# Substitutions in a nanobody against an SCP2 domain-containing protein

The starting design was a nanobody (VHH) modelled against the strands and neighbouring acidic residues of an SCP2 domain-containing protein from Chloroflexota.

Target sequence: MAGYESSAEMGKIISRWLELLSEDEAVKEGCKGYDVSVEFEIEDLDLFFHTHFHDGEFAGGLGEFPGEAMVELCMSSEIFDGMFSAELDSTSAAMSGELAFSGDVSAAMGLQSLQDDLNRIYLIARGESA

Starting binder: EVQLVESGGGLVQPGGSLRLSCAASGRLGSINRMAWYRQAPGKGRELVAGIGRLGRTIYADSVKGRFTISRDNAKNTLYLQMNSLRPEDTAVYYCAATDSGRFSGNRFSAGNFPYWGQGTLVTVSS

Computed backbone of the complex, before any changes:
């Protein structure tokens, strides 16, 4: 797991991740029939970003989700990196109190079906910055 | 809806200790940041200490090294351990909480907390 030193550093990688997700065909296919919005709070860096999976389309950006997100996640930058690089299991992080989540449980569980694609694209975005 | 009830205030001599508690009611697991504020007679309400959902803490300069904020998520309870108390710590102490991760300005500014307790009086006097 790698730590980020600043909000700007992580934000650059997250922006690239979100851009790549919006172009990925497996993500587009996997979110057909979905309407799930997620807001991420990276507590140690005061960084917010959001994702929205909407019927075969993906949108995302830095900052708060416009309106109320269906799922809200809170974690440190290190925990985010571990979970989305497949080094850390999200269930274990939640049980240890390192991941906090609120909102629609069914929507949150639906996101797990996309996790492999999210991880794959995150590793590409992170690797471009290496 | 979150309801907050403080306890543990009282009269103590300078150099003494007190432990404040704040019991939060409502939906468990929905509480994000929590904080202790205090208000001395004739003065504005000021931040004493804050704690994030994942345990990150912040302290006012005037209490650093003397006060410790903590939270017990299993009991949905916030604590303030106050050591080396001084007469200037005399105030009504308020528990504050938010159920949202969102904030404007500083994440522990009073405007970011919709829920407040009734307060508990701490008097530090010889």
């Amino acid at each position: 797991m790698a730590g980020y030193e600043s909000s700007a550093e992580m934000g650059k990688i997250i922006s690239r991740w979100l851009e790549l997700l919006s172009e990925d065909e497996a993500v587009k296919e996997g979110c057909k029939g979905y309407d799930v919005s997620v807001e991420f709070e990276i507590e140690d860096l005061d960084l917010f970003f959001h994702t929205h999976f909407h019927d075969g389309e993906f949108a995302g950006g830095l900052g708060e989700f416009p309106g109320e997100a269906m799922v809200e996640l809170c974690m440190s930058s290190e925990i985010f990196d571990g979970m989305f690089s497949a080094e850390l299991d999200s269930t274990s992080a939640a049980m240890s109190g390192e991941l906090a989540f609120s909102g629609d449980v069914s929507a949150a569980m639906g996101l797990q079906s996309l996790q492999d694609d999210l991880n794959r694209i995150y590793l590409i975005a992170r690797g471009e910055s290496a | 809806e979150v309801q907050l009830v403080e306890s543990g205030g009282g009269l103590v001599q300078p150099g003494g200790s007190l432990r404040l508690s704040c019991a939060a009611s409502g939906r468990l697991g929905s509480i994000n940041r929590m904080a202790w504020y205090r208000q001395a007679p004739g003065k504005g309400r000021e931040l004493v200490a804050g704690i994030g959902r994942l345990g990150r803490t912040i302290y006012a300069d005037s209490v650093k090294g003397r006060f410790t904020i903590s939270r017990d998520n299993a009991k949905n309870t916030l604590y303030l351990q106050m050591n080396s108390l001084r007469p200037e710590d005399t105030a009504v102490y308020y528990c504050a909480a938010t159920d949202s991760g969102r904030f404007s300005g500083n994440r522990f500014s009073a405007g970011n907390f919709p829920y407040w307790g009734q307060g508990t009086l701490v008097t530090v006097s010889s």

Numbering is sequential along each chain, rather than by an antibody scheme. The binder used all three of its binding loops. In CDR1, Asn32 hydrogen-bonded to target Glu41. In CDR2, Arg53 and Leu54 made backbone hydrogen bonds to target Glu43 and lay against Cys74. In CDR3, Phe103 rested on target Asp46 and Phe48, while salt bridges joined Arg102 to target Glu39 and Arg107 to target Glu41 and Asp46.

All structures and outcomes here are computed predictions, untested by experiment. Each variant was made from the best design so far, called the parent sequence.

## Asparagine 32 to histidine, arginine 53 to lysine, phenylalanine 103 to valine

With these substitutions swapped in, the nanobody ended up a far weaker predicted binder than the parent sequence. Asn32 had bonded to target Glu41, Arg53 had lain against target Cys74 and Ala100, and Phe103 had covered target Asp46 and Phe48. No reliable pose emerged to show which change mattered, and the variant was dropped.

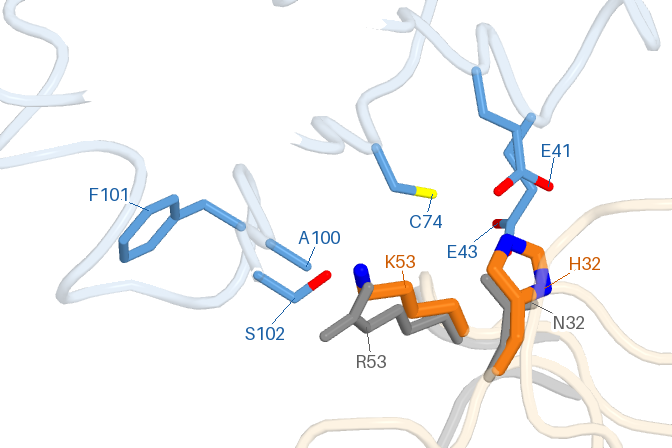
Arginine 53 to lysine and asparagine 32 to histidine, overlaid on the parent pose near target Glu41, Glu43 and Cys74, with old side chains gray, new ones orange and target residues blue. The close-ups each come from a single predicted structure, whose polar contacts are dashed; some don't hold up in repeat predictions, and the text doesn't count them.

## Phenylalanine 103 to valine

In the valine 103 variant, predicted recognition of the target was poorer than in the parent sequence, which was retained. The smaller side chain may have withdrawn support that the ring provided against target Asp46 and Phe48 in this pose, although the variant could not be placed reliably.

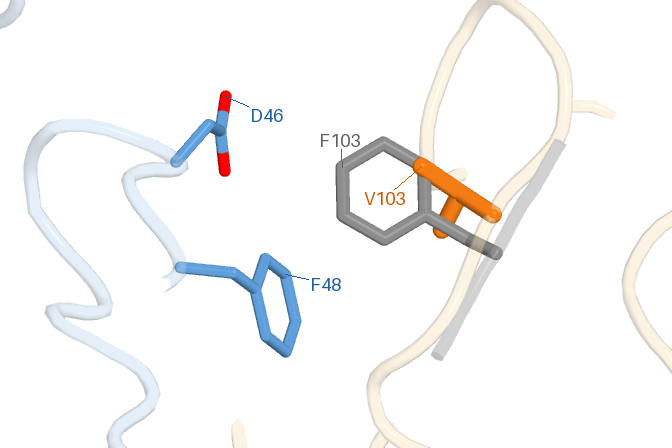
Phenylalanine 103 to valine, beside target Asp46 and Phe48.

## Arginine 56 to tyrosine

Tyrosine at position 56 made the binder engage the target far worse in the model, and was not kept. Arg56 had only grazed target Glu43 and Asp46, and the variant had no dependable pose. Losing a positive charge near these acids may have mattered in this background, but such light contacts did not explain so large a drop.

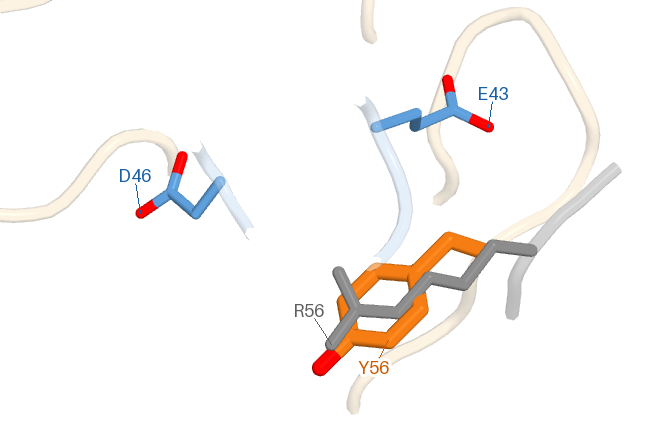
Arginine 56 to tyrosine, beside target Glu43 and Asp46.

## Leucine 54 to isoleucine, arginine 56 to leucine, arginine 102 to lysine

Once these substitutions were made, binding was expected to decrease relative to the parent sequence. Ile54 kept the leucine's contacts and added target Ser76, while Leu56 settled against target Glu43 and Asp44. Lys102 still touched target Glu64 but lacked the arginine's salt bridge to Glu39 and hydrogen bonds to the Phe65 and Gly67 backbone. Those losses may have outweighed the added packing, and the parent sequence stayed.

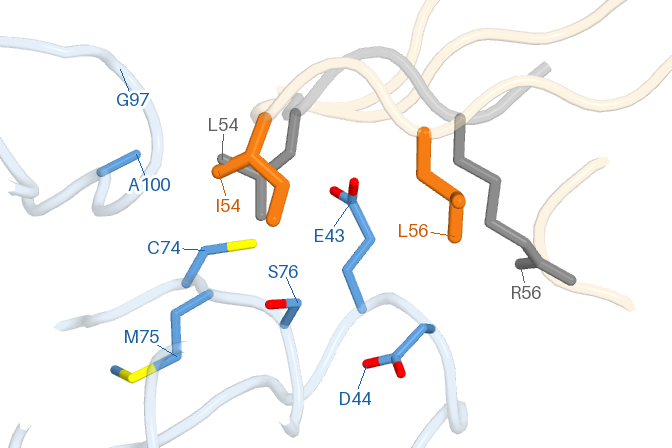
Leucine 54 to isoleucine and arginine 56 to leucine, near target Glu43, Asp44, Cys74 and Ser76.

## Arginine 53 to isoleucine, leucine 54 to phenylalanine, arginine 56 to tyrosine

In the calculations, these CDR2 substitutions appeared to boost binding, and the variant became the parent sequence. Phe54 kept the leucine's contacts and also reached target Glu98, Leu99 and Ala100, suggesting that a broad hydrophobic ring suited this patch. Ile53 stayed against target Cys74 but left Ala100, and Tyr56 lay along target Glu43 and Asp44. Each made a backbone hydrogen bond to Glu43.

The pose also shifted. Binder Ser30 bonded to the backbone of target Phe101, and binder Ile31 met target Glu72 and Leu73. Meanwhile Asn32 let go of target Glu41, and Arg102 of target Glu39 and Glu64. Tyr56, unfavorable alone, was thus accommodated alongside new neighbours, and the gain belonged to the combination.

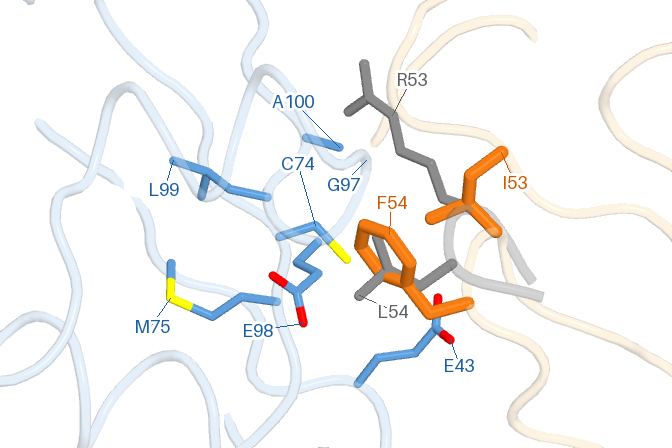
Leucine 54 to phenylalanine and arginine 53 to isoleucine, near target Glu43, Cys74, Met75 and Leu99.

## Phenylalanine 54 to isoleucine, tyrosine 56 to glutamate, phenylalanine 103 to arginine

The modelled grip of this variant loosened sharply, and it was discarded without a credible pose. It removed the rings lying against target Met75, Asp44 and Phe48, respectively. Glu56 may also have been repelled by target Glu43 and Asp44.

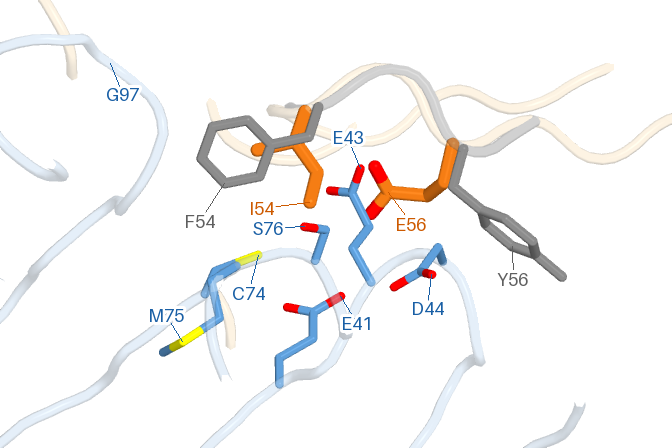
Phenylalanine 54 to isoleucine and tyrosine 56 to glutamate, overlaid on the parent pose near target Glu43, Asp44 and Met75.

## Phenylalanine 103 to valine, revisited

With valine swapped in at 103, the nanobody ended up a stronger predicted binder than the parent sequence, and the substitution was carried forward. In the shifted pose, Phe103 had touched target Phe48 and Glu64 and no longer Asp46. Valine kept only Phe48. These contacts did not explain the gain, but the reversal from the earlier valine variant suggested that the preferred size here depended on how CDR2 seated the binder.

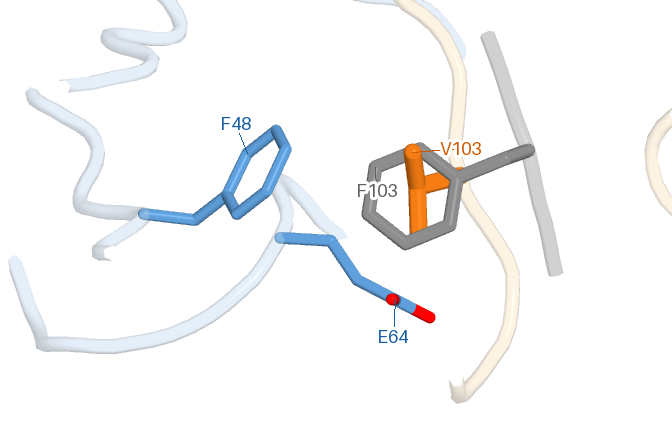
Phenylalanine 103 to valine, beside target Phe48 and Glu64.

## Leucine 28 to threonine, asparagine 32 to histidine, serine 104 to valine

In this variant, computed recognition was poorer than in the parent sequence, which stood. His32 bonded to target Glu41 and leaned on Cys74, where Asn32 had made no lasting contact. However, binder Ile31 lost its packing against target Glu72, Leu73 and Cys74, perhaps without enough compensation. Position 28 remained without a steady partner, and position 104 still only brushed target Glu64.

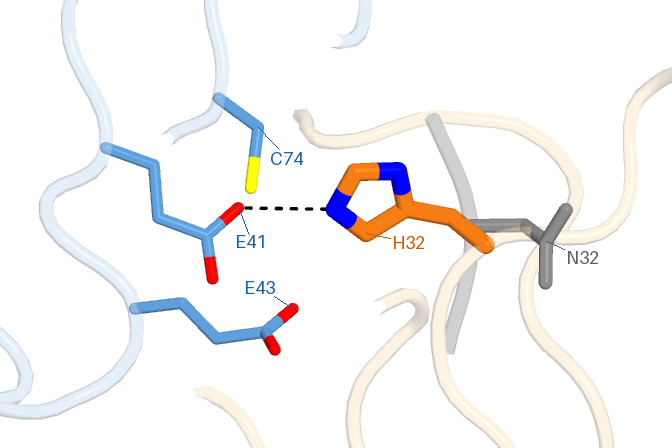
Asparagine 32 to histidine, near target Glu41, Glu43 and Cys74.

## Arginine 107 to asparagine

Asparagine at 107 made predicted binding far worse, so arginine stayed. Arg107 had formed salt bridges with target Glu41 and Asp46 and a hydrogen bond to the Glu43 backbone. The shorter, neutral asparagine bonded to Asp46 and touched target Phe48, but could not pair charges. This isolated substitution pointed to a long, positive side chain as an anchor in the acidic cluster.

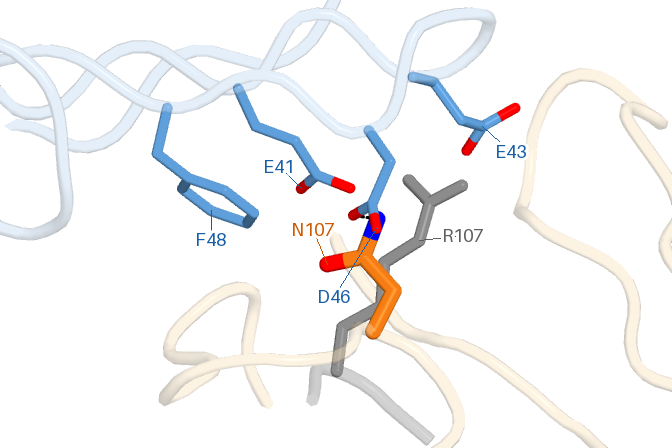
Arginine 107 to asparagine, among target Glu41, Glu43, Asp46 and Phe48.

## Phenylalanine 54 to tyrosine, tyrosine 56 to asparagine, valine 103 to histidine

Once these substitutions were included, binding was expected to fall far below that of the parent sequence, and none was kept. No trustworthy pose was found. Plausibly, a hydroxyl near target Met75 and Leu99, a smaller residue against target Glu43 and Asp44, or a polar ring beside target Phe48 disturbed the packing.

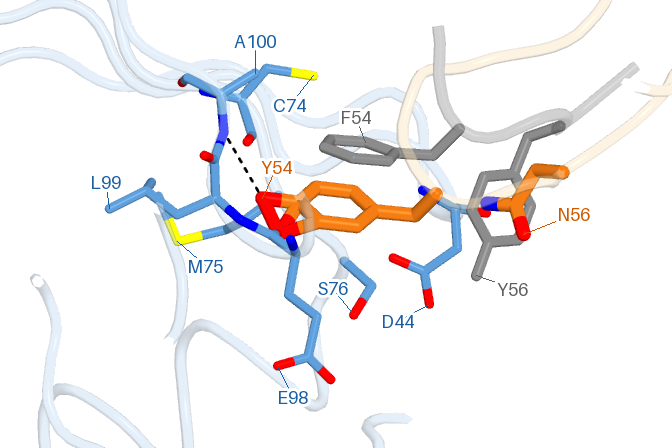
Phenylalanine 54 to tyrosine and tyrosine 56 to asparagine, near target Asp44, Met75 and Leu99.

## Asparagine 32 to histidine, isoleucine 58 to asparagine, glycine 101 to methionine

According to the model, these substitutions appeared to boost binding, giving a new parent sequence. Binder Gly101 had offered a backbone hydrogen bond to target Glu72. Methionine instead laid its flexible side chain across target Glu72, Ala100, Phe101 and Ser102. Binder Tyr56 regained a backbone bond to target Glu43, while position 58 made no stable contact before or after.

His32 again engaged target Glu41 and Cys74, and binder Ile31 again lost its packing. Met101 may have compensated for that loss this time, although no variant isolated it.

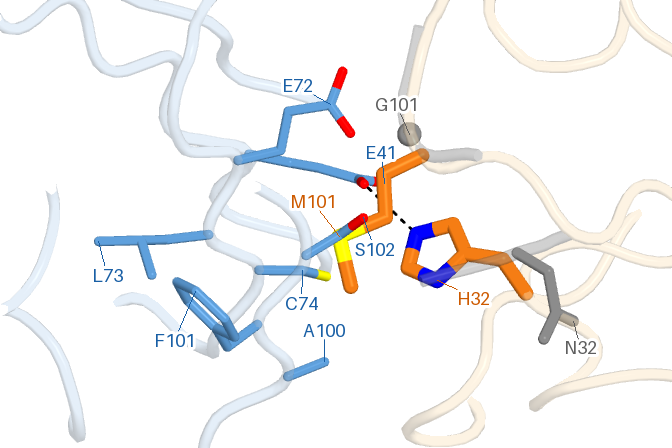
Glycine 101 to methionine and asparagine 32 to histidine, near target Glu41, Glu72, Cys74 and Phe101.

## Phenylalanine 54 to tyrosine, arginine 102 to lysine, valine 103 to tyrosine

This variant's predicted grip loosened greatly, and the parent sequence was kept. Phe54 had occupied the patch around target Leu99, Arg102 had by now formed a salt bridge with target Glu68, and Val103 had touched target Phe48. As with the earlier Tyr54 variant, placement was uncertain. That cast suspicion on the hydroxyl, though other substitutions accompanied it both times.

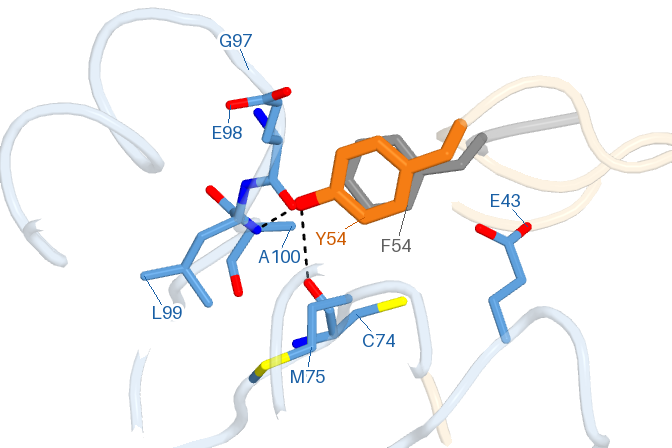
Phenylalanine 54 to tyrosine, near target Cys74, Met75, Glu98 and Leu99.

## Histidine 32 to aspartate, glycine 52 to tyrosine, phenylalanine 54 to valine

Swapping in these residues left a much weaker predicted binder with no clear pose, and it was set aside. Asp32 put a negative charge where histidine had bonded to target Glu41. Tyr52 may have crowded target Glu43, which glycine had just skimmed, and Val54 was probably too short to span the phenylalanine's patch.

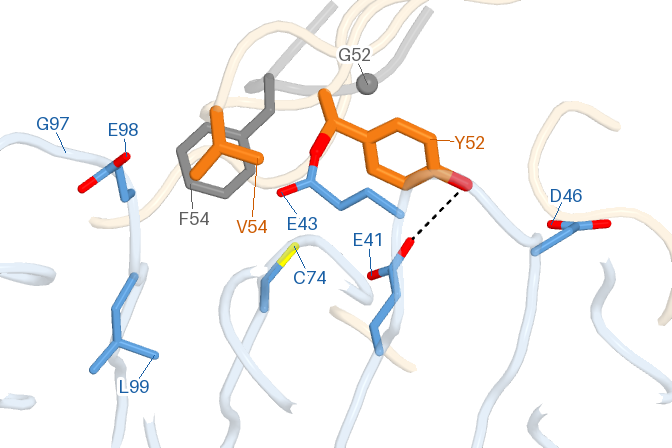
Phenylalanine 54 to valine and glycine 52 to tyrosine, near target Glu41, Glu43, Cys74 and Leu99.

## Histidine 32 to phenylalanine, glycine 52 to glutamate, serine 104 to tyrosine

In this variant, modelled recognition was far poorer than in the parent sequence, which remained. Without a settled pose, the causes could only be inferred. The Phe32 ring could not replace histidine's hydrogen bond to target Glu41, Glu52 brought like charge toward target Glu43, and Tyr104 added bulk where serine had scarcely reached target Glu64.

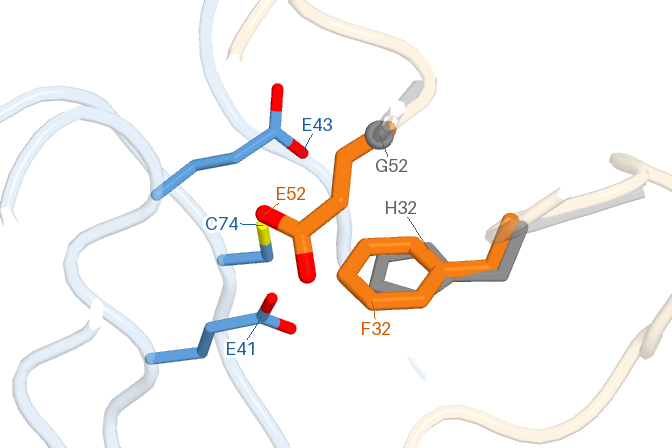
Histidine 32 to phenylalanine and glycine 52 to glutamate, overlaid on the parent pose near target Glu41, Glu43 and Cys74.

## Tyrosine 56 to arginine, asparagine 58 to valine, methionine 101 to leucine

These substitutions made computed binding much worse and were not adopted. Leu101 kept methionine's contacts and added target Leu73 and Cys74, while Val58 found no steady partner. Arg56 bonded to the backbone of target Asp44 but lost tyrosine's packing against Asp44 and Ser76. Elsewhere, binder Arg102 gained a backbone bond to target Glu72, but His32 released target Glu41 and Cys74, and Arg107 released the target Glu43 backbone. The losses apparently outweighed the gains.

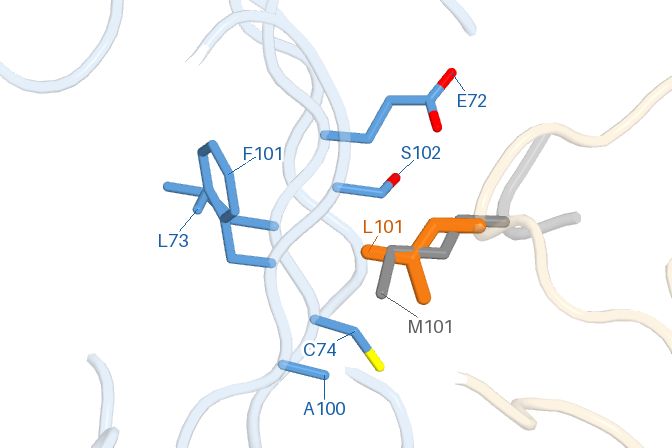
Methionine 101 to leucine, near target Glu72, Leu73, Cys74 and Phe101.

## Glycine 52 to leucine, tyrosine 56 to phenylalanine, glycine 105 to asparagine

With these substitutions in place, binding was expected to decrease steeply relative to the parent sequence, and no convincing pose emerged. Gly52 and Gly105 had lightly touched target Glu43 and Glu64, respectively, so side chains there may have caused crowding or restricted the loops. The effect of removing the Tyr56 hydroxyl could not be separated, and the variant was dropped.

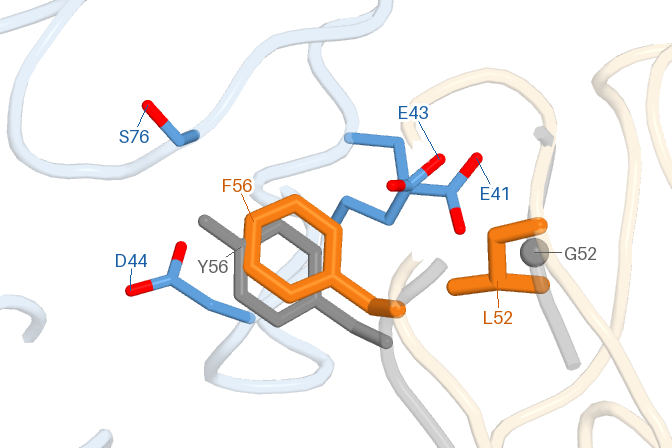
Tyrosine 56 to phenylalanine and glycine 52 to leucine, near target Glu41, Glu43, Asp44 and Ser76.

## The resulting design and the target's preferences

Best design overall: EVQLVESGGGLVQPGGSLRLSCAASGRLGSIHRMAWYRQAPGKGRELVAGIGIFGYTNYADSVKGRFTISRDNAKNTLYLQMNSLRPEDTAVYYCAATDSMRVSGNRFSAGNFPYWGQGTLVTVSS

This design carried His32, Ile53, Phe54, Tyr56, Asn58, Met101 and Val103. Its interface was modelled with confidence, and it was predicted to bind far better than the starting design.

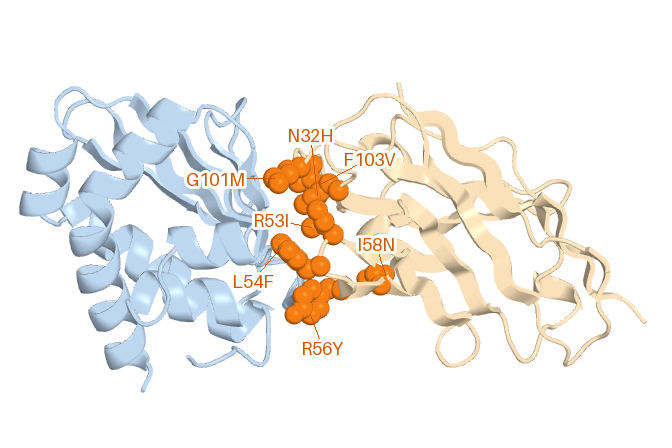
The final complex, with the target pale blue, the binder pale orange and side chains that differ from the start as orange spheres.

The predictions favored a binder that met the target's acids with positive charges and hydrogen bonds. The clearest case was arginine at 107, bridging target Glu41 and Asp46. Binder Arg33 and His32 also engaged Glu41, and Arg102 paired with target Glu68. The binder's backbone from 53 to 56 held target Glu43.

Around that polar core, the predictions favored phenylalanine at 54 against target Cys74, Met75 and Leu99, together with isoleucine at 53 and tyrosine at 56. In that setting, they also favored a small hydrophobic valine at 103 against target Phe48 and, as part of a combination, methionine at 101 across target Glu72 and Ala100 to Ser102.

They disfavored replacing Arg107 with a short neutral residue. More tentatively, since these changes came in groups, they disfavored acidic residues at 32, 52 or 56, bulk in place of Gly52, and tyrosine or smaller branched residues at 54.